A protein surface crowded with charges of both signs poses an awkward chemical problem. Water already solvates those groups well, so a binder must repay each one it buries with a suitable partner while also covering whatever nonpolar surface is available. The site considered here, on a head-tail adaptor protein from Salinibacter ruber, was of this kind: mostly strands, with arginines and acidic side chains near a phenylalanine. The binder was a nanobody of 120 residues. All structures and outcomes described here were computed by a model, and none was measured in an experiment.

Target sequence: MRLDERVTKLEKSVQTNQYGEKQVTYSESETVFAQVTRGTPSESRTAGREEETTSLTVVMRTSAAEGVTREDRLRWQGDDLEVQGRISNPDRSGFVTLETTRVR

Starting nanobody: QVQLQESGGGLVQAGGSLRLSCAASGSTFNIVDYGWYRQAPGKQRELVAHSLIGRSPKYADSVKGRFTISRDNAKNTVYLQMNSLKPEDTAVYYCNALKERTSDPYYSYWGQGTQVTVSS

Structure prediction before any mutation:
């Protein structure tokens, strides 16, 4: 396992504009090193094929994953990834596995 | 405490080549990774290549086989050789350096960018 991909955590900012509307922006925060691999395409078992949703598995050190929870976003190579789940495997001490899906 | 200065951008026809340079100065002794990013107008900034010390370079899929990152440690300079350029490579290119910390996330330093324009 090699943690050699740059992954940047995004910070969510919510502002209310002059019309009372919520505006959500994401800005880059910390860059950490991770392993990024394609997961099984989520699927396509429904009637009528749609564009496949690509799942990405992101593995990083526990310290790098501090504060990362479901619905947080990461940026990898210019793609935004939304965290769908966090897996703590007892057999992989010191690493956290994040299940993500590509946004947009 | 790191300053990065990009150079080598310009206008080039599709199919052409450019070589970008990024000169690092200041406290460079514990930089562990240099990266090249690009940002086209109205788009998110994206990583195109990076050179982690002790590892083979990594490339985004969109530039793999066309771009080559390299380092000249004696000059504290990192390069991006861009071949077979396409109009979609048009962007401002930024150099980034990650500097090691004792126990926390890396310090990140950015250059001011250099424009690359690829005409068809």
């Amino acid at each position: 396992m090699r943690l050699d991909e740059r992954v940047t955590k995004l910070e969510k900012s919510v502002q209310t504009n002059q019309y009372g509307e919520k505006q959500v922006t994401y800005s880059e925060s910390e860059t950490v090193f991770a392993q990024v691999t394609r997961g099984t395409p989520s699927e396509s078992r429904t009637a009528g094929r749609e564009e496949e949703t690509t799942s990405l598995t992101v593995v990083m050190r526990t310290s790098a994953a501090e504060g990362v929870t479901r619905e947080d976003r990461l940026r990898w190579q210019g793609d935004d990834l939304e965290v769908q789940g966090r897996i703590s495997n007892p057999d992989r001490s010191g690493f956290v596995t994040l299940e993500t899906t590509r946004v947009r | 405490q790191v300053q990065l200065q990009e150079s080598g951008g310009g206008l080039v026809q599709a199919g052409g080549s450019l070589r970008l340079s990024c000169a690092a100065s200041g406290s460079t002794f514990n930089i562990v990774d240099y990266g090249w990013y690009r940002q086209a107008p109205g788009k998110q900034r994206e990583l195109v290549a990076h050179s982690l010390i002790g590892r083979s370079p990594k490339y985004a899929d969109s530039v793999k086989g066309r771009f080559t990152i390299s380092r000249d440690n004696a000059k504290n300079t990192v390069y991006l050789q861009m071949n077979s350029l396409k109009p979609e490579d048009t962007a401002v290119y930024y150099c980034n350096a990650l500097k090691e910390r004792t126990s926390d996330p890396y310090y990140s330093y950015w250059g001011q960018g250099t424009q690359v324009t690829v005409s068809s």

Numbering ran sequentially along each chain, without an antibody numbering scheme. In the starting model, the target's Arg6 formed a salt bridge with the binder's Asp33, made hydrogen bonds with its Tyr37 and Asn96, and lay against its Leu47, His50 and Leu98. The target's Phe33 was covered by the binder's Asp33, Leu52, Leu98 and Tyr106. Each candidate carried one or more swaps in the nanobody and was compared with the baseline, meaning the best design up to that point.

Leu52Glu + Arg55Phe + Lys58Asn, all in CDR2, was expected to weaken binding. The binder's Leu52 had rested on the target's Asp4 and Phe33, Arg55 had lain against the like-charged target Arg2, and Lys58 had formed salt bridges with target Asp4 and Glu5. The candidate could not be placed reliably, so its new contacts were unknown. Adding a carboxylate and removing a positive charge beside an acidic patch plausibly hurt, although no single swap could be blamed.

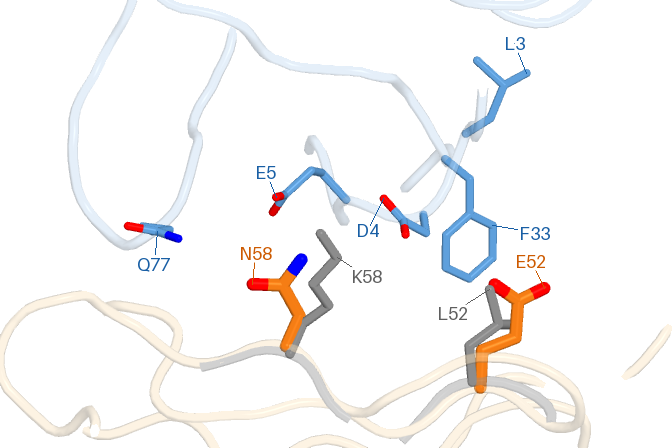
Leu52Glu and Lys58Asn laid onto the earlier pose near target Asp4, Glu5 and Phe33, with old side chains gray, new ones orange and target residues blue. The close-ups each come from a single predicted structure, whose polar contacts are dashed; the discussion ignores those that don't recur across predictions.

The Gly35His + Tyr59Leu + Tyr106Ser variant lost a great deal of predicted affinity. The binder's Gly35 in CDR1 and Tyr59 in CDR2 had only grazed target Arg6 and Gln77, respectively, whereas Tyr106 in CDR3 had lain against target Phe33. No dependable binding mode emerged. Serine may have left the phenyl ring uncovered, or histidine may have crowded a space that suited glycine.

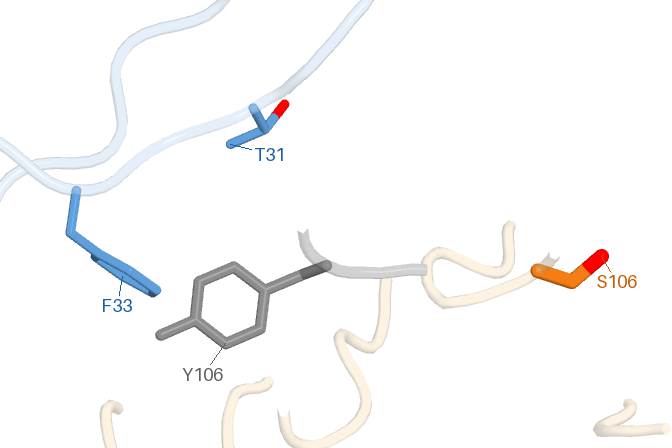
Tyr106Ser laid onto the earlier pose, beside target Thr31 and Phe33.

For Thr102Ser, the prediction was affinity roughly retained from the baseline. Neither side chain at this CDR3 position kept up a contact with the target, so the missing methyl group apparently mattered little. The swap was not carried forward.

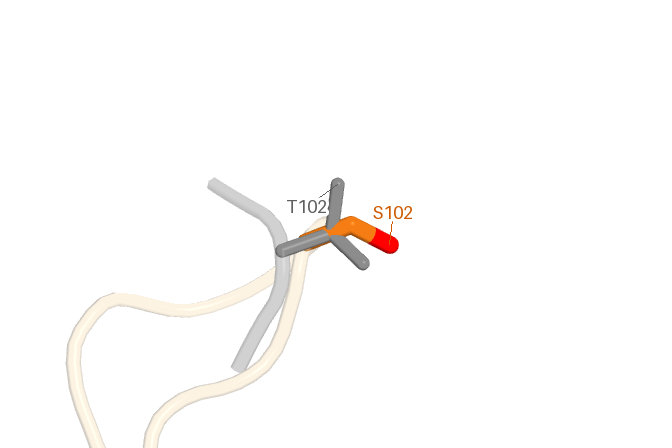
Thr102Ser, with no target residue close enough to be drawn.

The computed affinity of the Tyr34Thr variant, set against the baseline, came out far behind. The binder's Tyr34, in CDR1, had merely brushed target Arg6, and the model found no convincing placement for the threonine version. So faint a contact did not explain the loss. The ring may instead have supported the nanobody's own structure, including the position of neighboring Asp33.

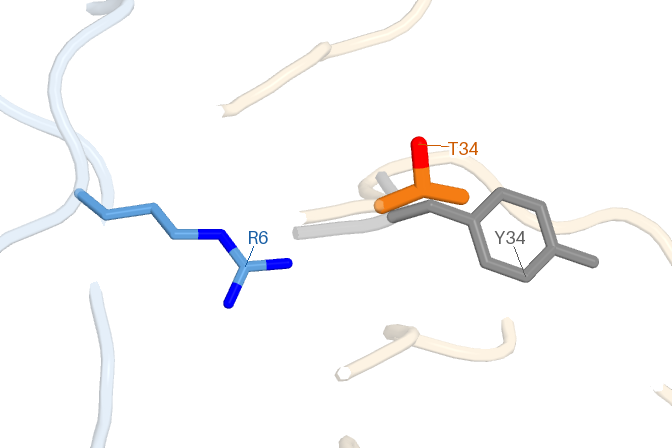
Tyr34Thr laid onto the earlier pose, near target Arg6.

The thing to know about Arg55Thr + Asn96Asp + Leu98Arg was that it greatly weakened the modelled interaction. Besides replacing the residue next to target Arg2, it altered two CDR3 positions: Asn96, which had hydrogen-bonded to target Arg6, and Leu98, which had touched target Arg6, Thr31 and Phe33. The resulting complex was too uncertain to read. An aspartate might seem a natural partner for Arg6, but it arrived with a new arginine that could have repelled the same residue, and their effects could not be separated.

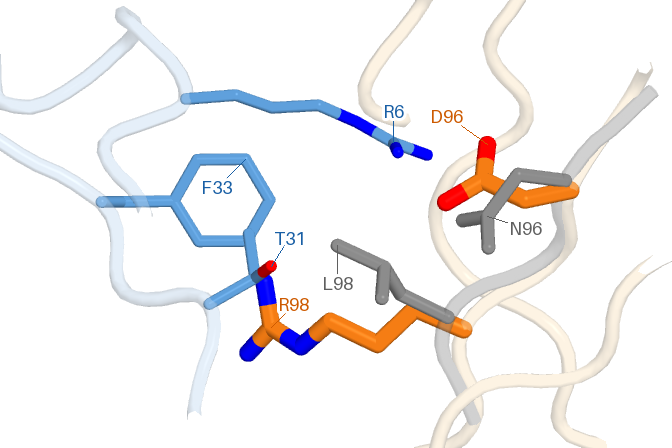
Leu98Arg and Asn96Asp laid onto the earlier pose, with target Arg6, Thr31 and Phe33.

With Leu52Arg in place, the binder appeared in the predictions to match the baseline. The arginine gave up leucine's contact with target Asp4, stayed against target Phe33 and hydrogen-bonded to the backbone of target Leu3. The binder's Arg55 also gained a salt bridge with Asp4. Arginine's long hydrocarbon stem can stand in for a nonpolar side chain, which probably explained the tolerance. The added polar contacts brought no net benefit, and leucine stayed.

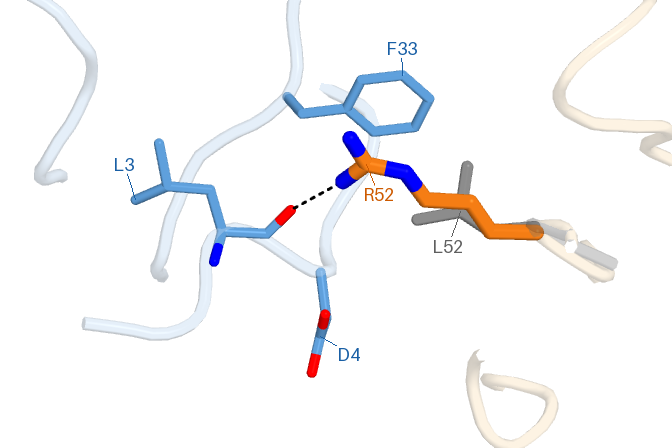
Leu52Arg beside target Leu3, Asp4 and Phe33.

Tyr106Trp was expected to weaken binding severely. Tyrosine had fitted against target Phe33, but with tryptophan the nanobody had no trustworthy position on the target. Aromatic character alone was evidently insufficient. The bulkier indole may not have fitted, a reading consistent with the serine-containing candidate if this spot needed a ring of about tyrosine's size.

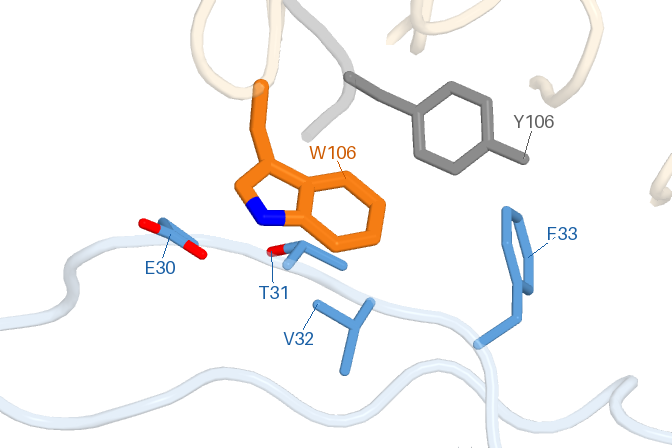
Tyr106Trp laid onto the earlier pose, with target Glu30, Thr31, Val32 and Phe33.

The Leu98Ala variant lost much of its predicted affinity, and the model no longer settled on a complex. Leucine had spanned target Arg6, Thr31 and Phe33, a reach that a methyl group could not match. The likely cost was a gap in the middle of the interface.

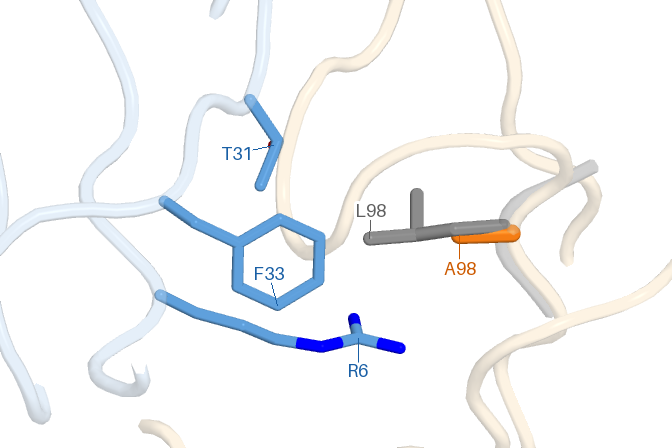
Leu98Ala laid onto the earlier pose, facing target Arg6, Thr31 and Phe33.

For Pro105Val, computed affinity was greatly improved over the baseline. Valine lay against target Glu30 just as proline had, and the differences appeared elsewhere. In CDR3, the binder's Arg101 gained a salt bridge with Glu30 and its Asp104 came against target Arg61. In CDR1, the binder's Val32 reached target Phe33. A salt bridge between framework Arg45 and target Glu28 disappeared. Proline restricts backbone geometry, so its removal may have let the loop settle more closely. This candidate became the baseline.

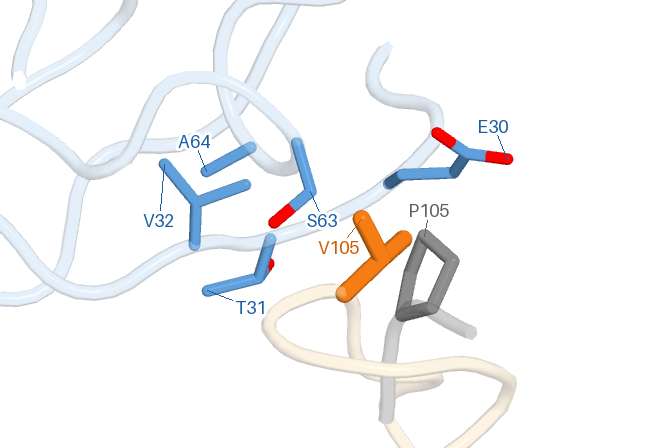
Pro105Val with target Glu30, Thr31, Val32, Ser63 and Ala64.

The predicted affinity of the Arg55Tyr variant came out ahead of that new baseline. The binder's arginine had held a positive charge close to target Arg2, whereas tyrosine lay against both Arg2 and target Asp4. The swap probably relieved repulsion while supplying a flat surface, which suits a guanidinium group. Earlier replacements at this position had come with other swaps that could have masked any benefit. Tyr55 joined Val105 in the baseline.

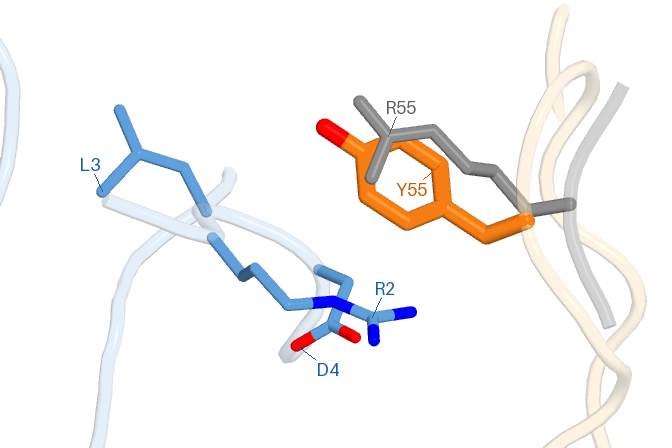
Arg55Tyr beside target Arg2, Leu3 and Asp4.

Gly35Glu + Tyr55His + Lys58His sharply weakened the modelled interaction. It put a large side chain where glycine had skimmed target Arg6, shrank the ring lying on target Arg2 and Asp4, and removed the lysine paired with target Asp4 and Glu5. The new contacts could not be established with confidence. Histidine is mostly uncharged at neutral pH and would be a poor substitute in those salt bridges, but crowding at binder position 35 was also possible.

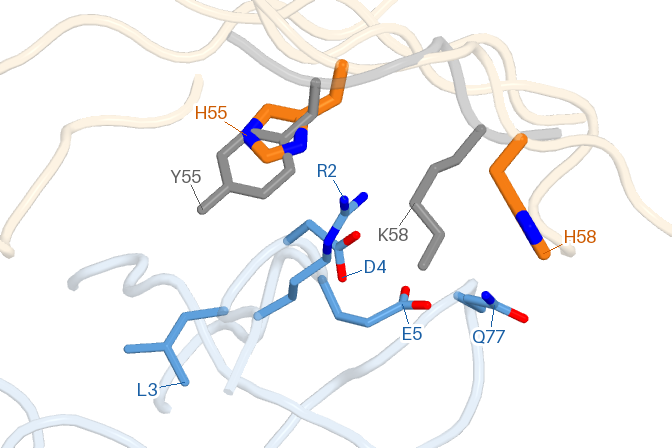
Tyr55His and Lys58His near target Arg2, Asp4, Glu5 and Gln77.

With His50Gln in place, the binder was predicted to underperform the baseline by a wide margin. This CDR2 histidine had hydrogen-bonded to the backbone of target Asp4 while resting against target Arg6, and the glutamine variant gave no credible complex. Glutamine can also form hydrogen bonds, so the loss suggested that the ring's shape and rigidity mattered.

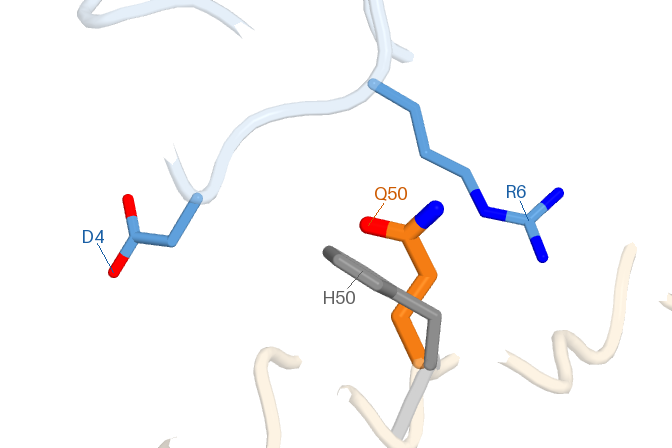
His50Gln laid onto the earlier pose, with target Asp4 and Arg6.

Asp33Glu was expected to reduce binding substantially. Glutamate kept the salt bridge with target Arg6 and lay along that residue, but it lacked aspartate's contact with target Phe33. The binder's Val32 also left Phe33, and its framework residues Tyr37 and Gln44 lost hydrogen bonds to target Arg6 and Arg75, respectively. One extra methylene seemed to preserve the charge pair at the expense of the fit around it.

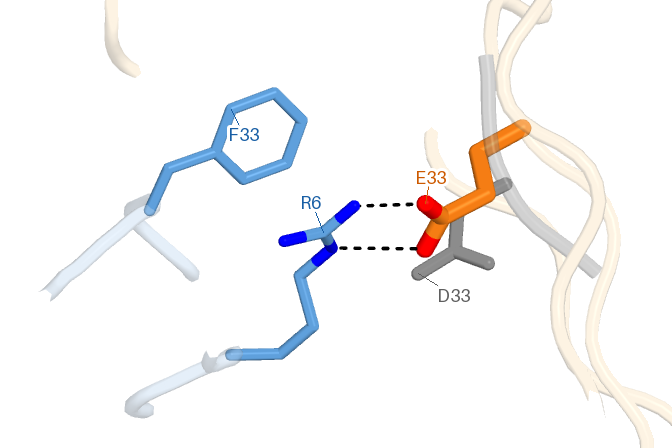
Asp33Glu beside target Arg6 and Phe33.

The Arg101Lys + Ser103Glu + Tyr107Lys variant, altered entirely within CDR3, gained predicted affinity. In the current baseline, Arg101 no longer held a steady contact, whereas Lys101 lay against target Glu30 and formed a salt bridge with it. Binder position 103 only grazed target Ser63 before and after, and position 107 had no lasting contact in either form. A salt bridge that the baseline had between the binder's Asp104 and target Arg61 was lost. The new lysine pairing was the most visible explanation, but no variant isolated it. All three swaps were carried forward.

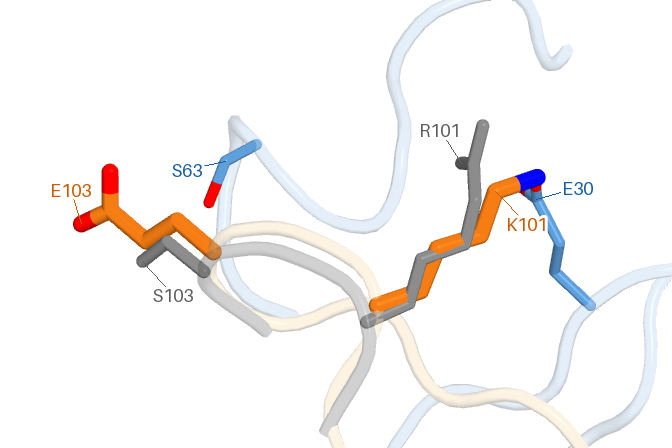
Arg101Lys and Ser103Glu with target Glu30 and Ser63.

For Leu52Glu + Leu98Val + Tyr106Trp, computed affinity was greatly diminished versus the baseline. All three original side chains had touched target Phe33, and Tyr106 by now also lay against target Thr31 and shared a backbone-to-backbone hydrogen bond with it. No reliable arrangement was found for the candidate. Tryptophan had already been damaging on its own, so the result said little about the glutamate or the shorter valine.

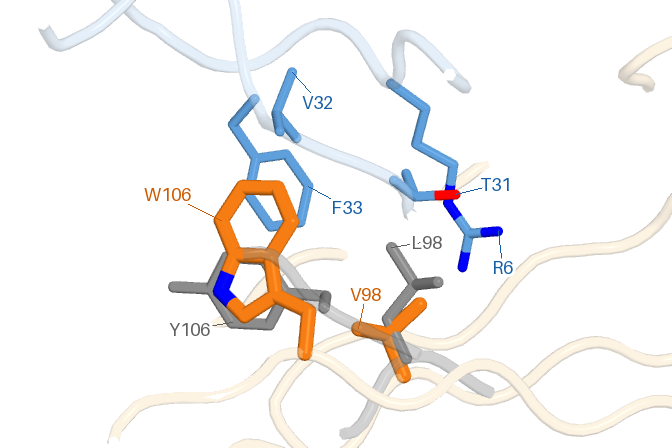
Tyr106Trp and Leu98Val laid onto the earlier pose, near target Arg6, Thr31 and Phe33.

The modelled affinity of the Asp33Gln + Lys101Asn + Val105His variant came out far behind the baseline. The nanobody sat differently on the target. Its Gln33 hydrogen-bonded to target Gln77 instead of engaging Arg6 and Phe33, Asn101 found no steady partner, and His105 lay against target Gln35 instead of Glu30. Removing the charges that had paired with Arg6 and Glu30 may have released the original orientation, though the histidine could also have contributed.

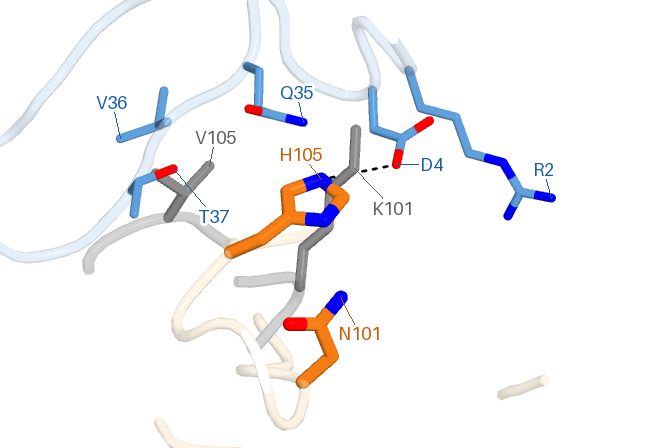
Val105His and Lys101Asn, with the old binder laid onto the new pose and target Arg2, Asp4, Gln35, Val36 and Thr37 drawn.

The best design overall therefore carried Arg55Tyr + Arg101Lys + Ser103Glu + Pro105Val + Tyr107Lys. It was predicted to bind far better than the starting nanobody, with a confidently modelled interface.

Final nanobody: QVQLQESGGGLVQAGGSLRLSCAASGSTFNIVDYGWYRQAPGKQRELVAHSLIGYSPKYADSVKGRFTISRDNAKNTVYLQMNSLKPEDTAVYYCNALKEKTEDVYKSYWGQGTQVTVSS

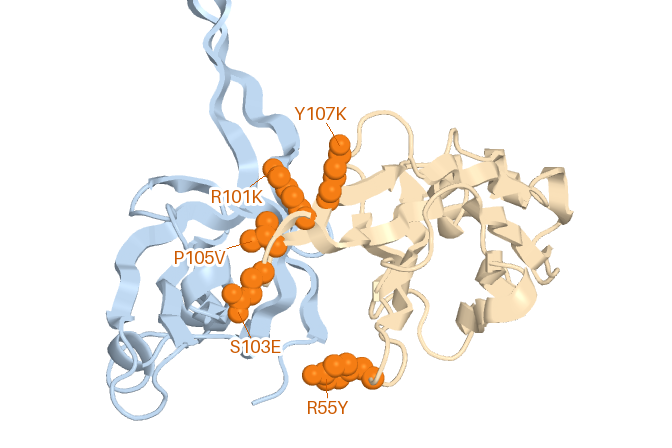
The whole final complex, with the target pale blue, the binder pale orange and the side chains that differ from the start as orange spheres.

Taken together, the predictions favored a closely fitted core around target Arg6 and Phe33. On the binder, that meant a short acid at 33, histidine at 50, a full-length leucine at 98 and tyrosine at 106, with Tyr34 apparently in a supporting role. Tyr37 and Asn96 supplied hydrogen bonds to Arg6, and position 52 covered Phe33 with either leucine or arginine. Farther out, the favored designs kept the binder's Gln44 bonded to target Arg75 and Asp80, and its Lys58 paired with target Asp4 and Glu5, although neither was tested alone.

The predicted gains lay around that core: a neutral tyrosine at binder position 55 facing target Arg2, valine rather than proline at 105 and, less certainly, lysine at 101 facing target Glu30. The predictions argued against placing a positive charge beside Arg2, removing Tyr34's ring, shortening Leu98 to alanine, or trusting conservative-looking swaps such as Asp33Glu, His50Gln and Tyr106Trp, where similar chemistry apparently could not make up for a different shape.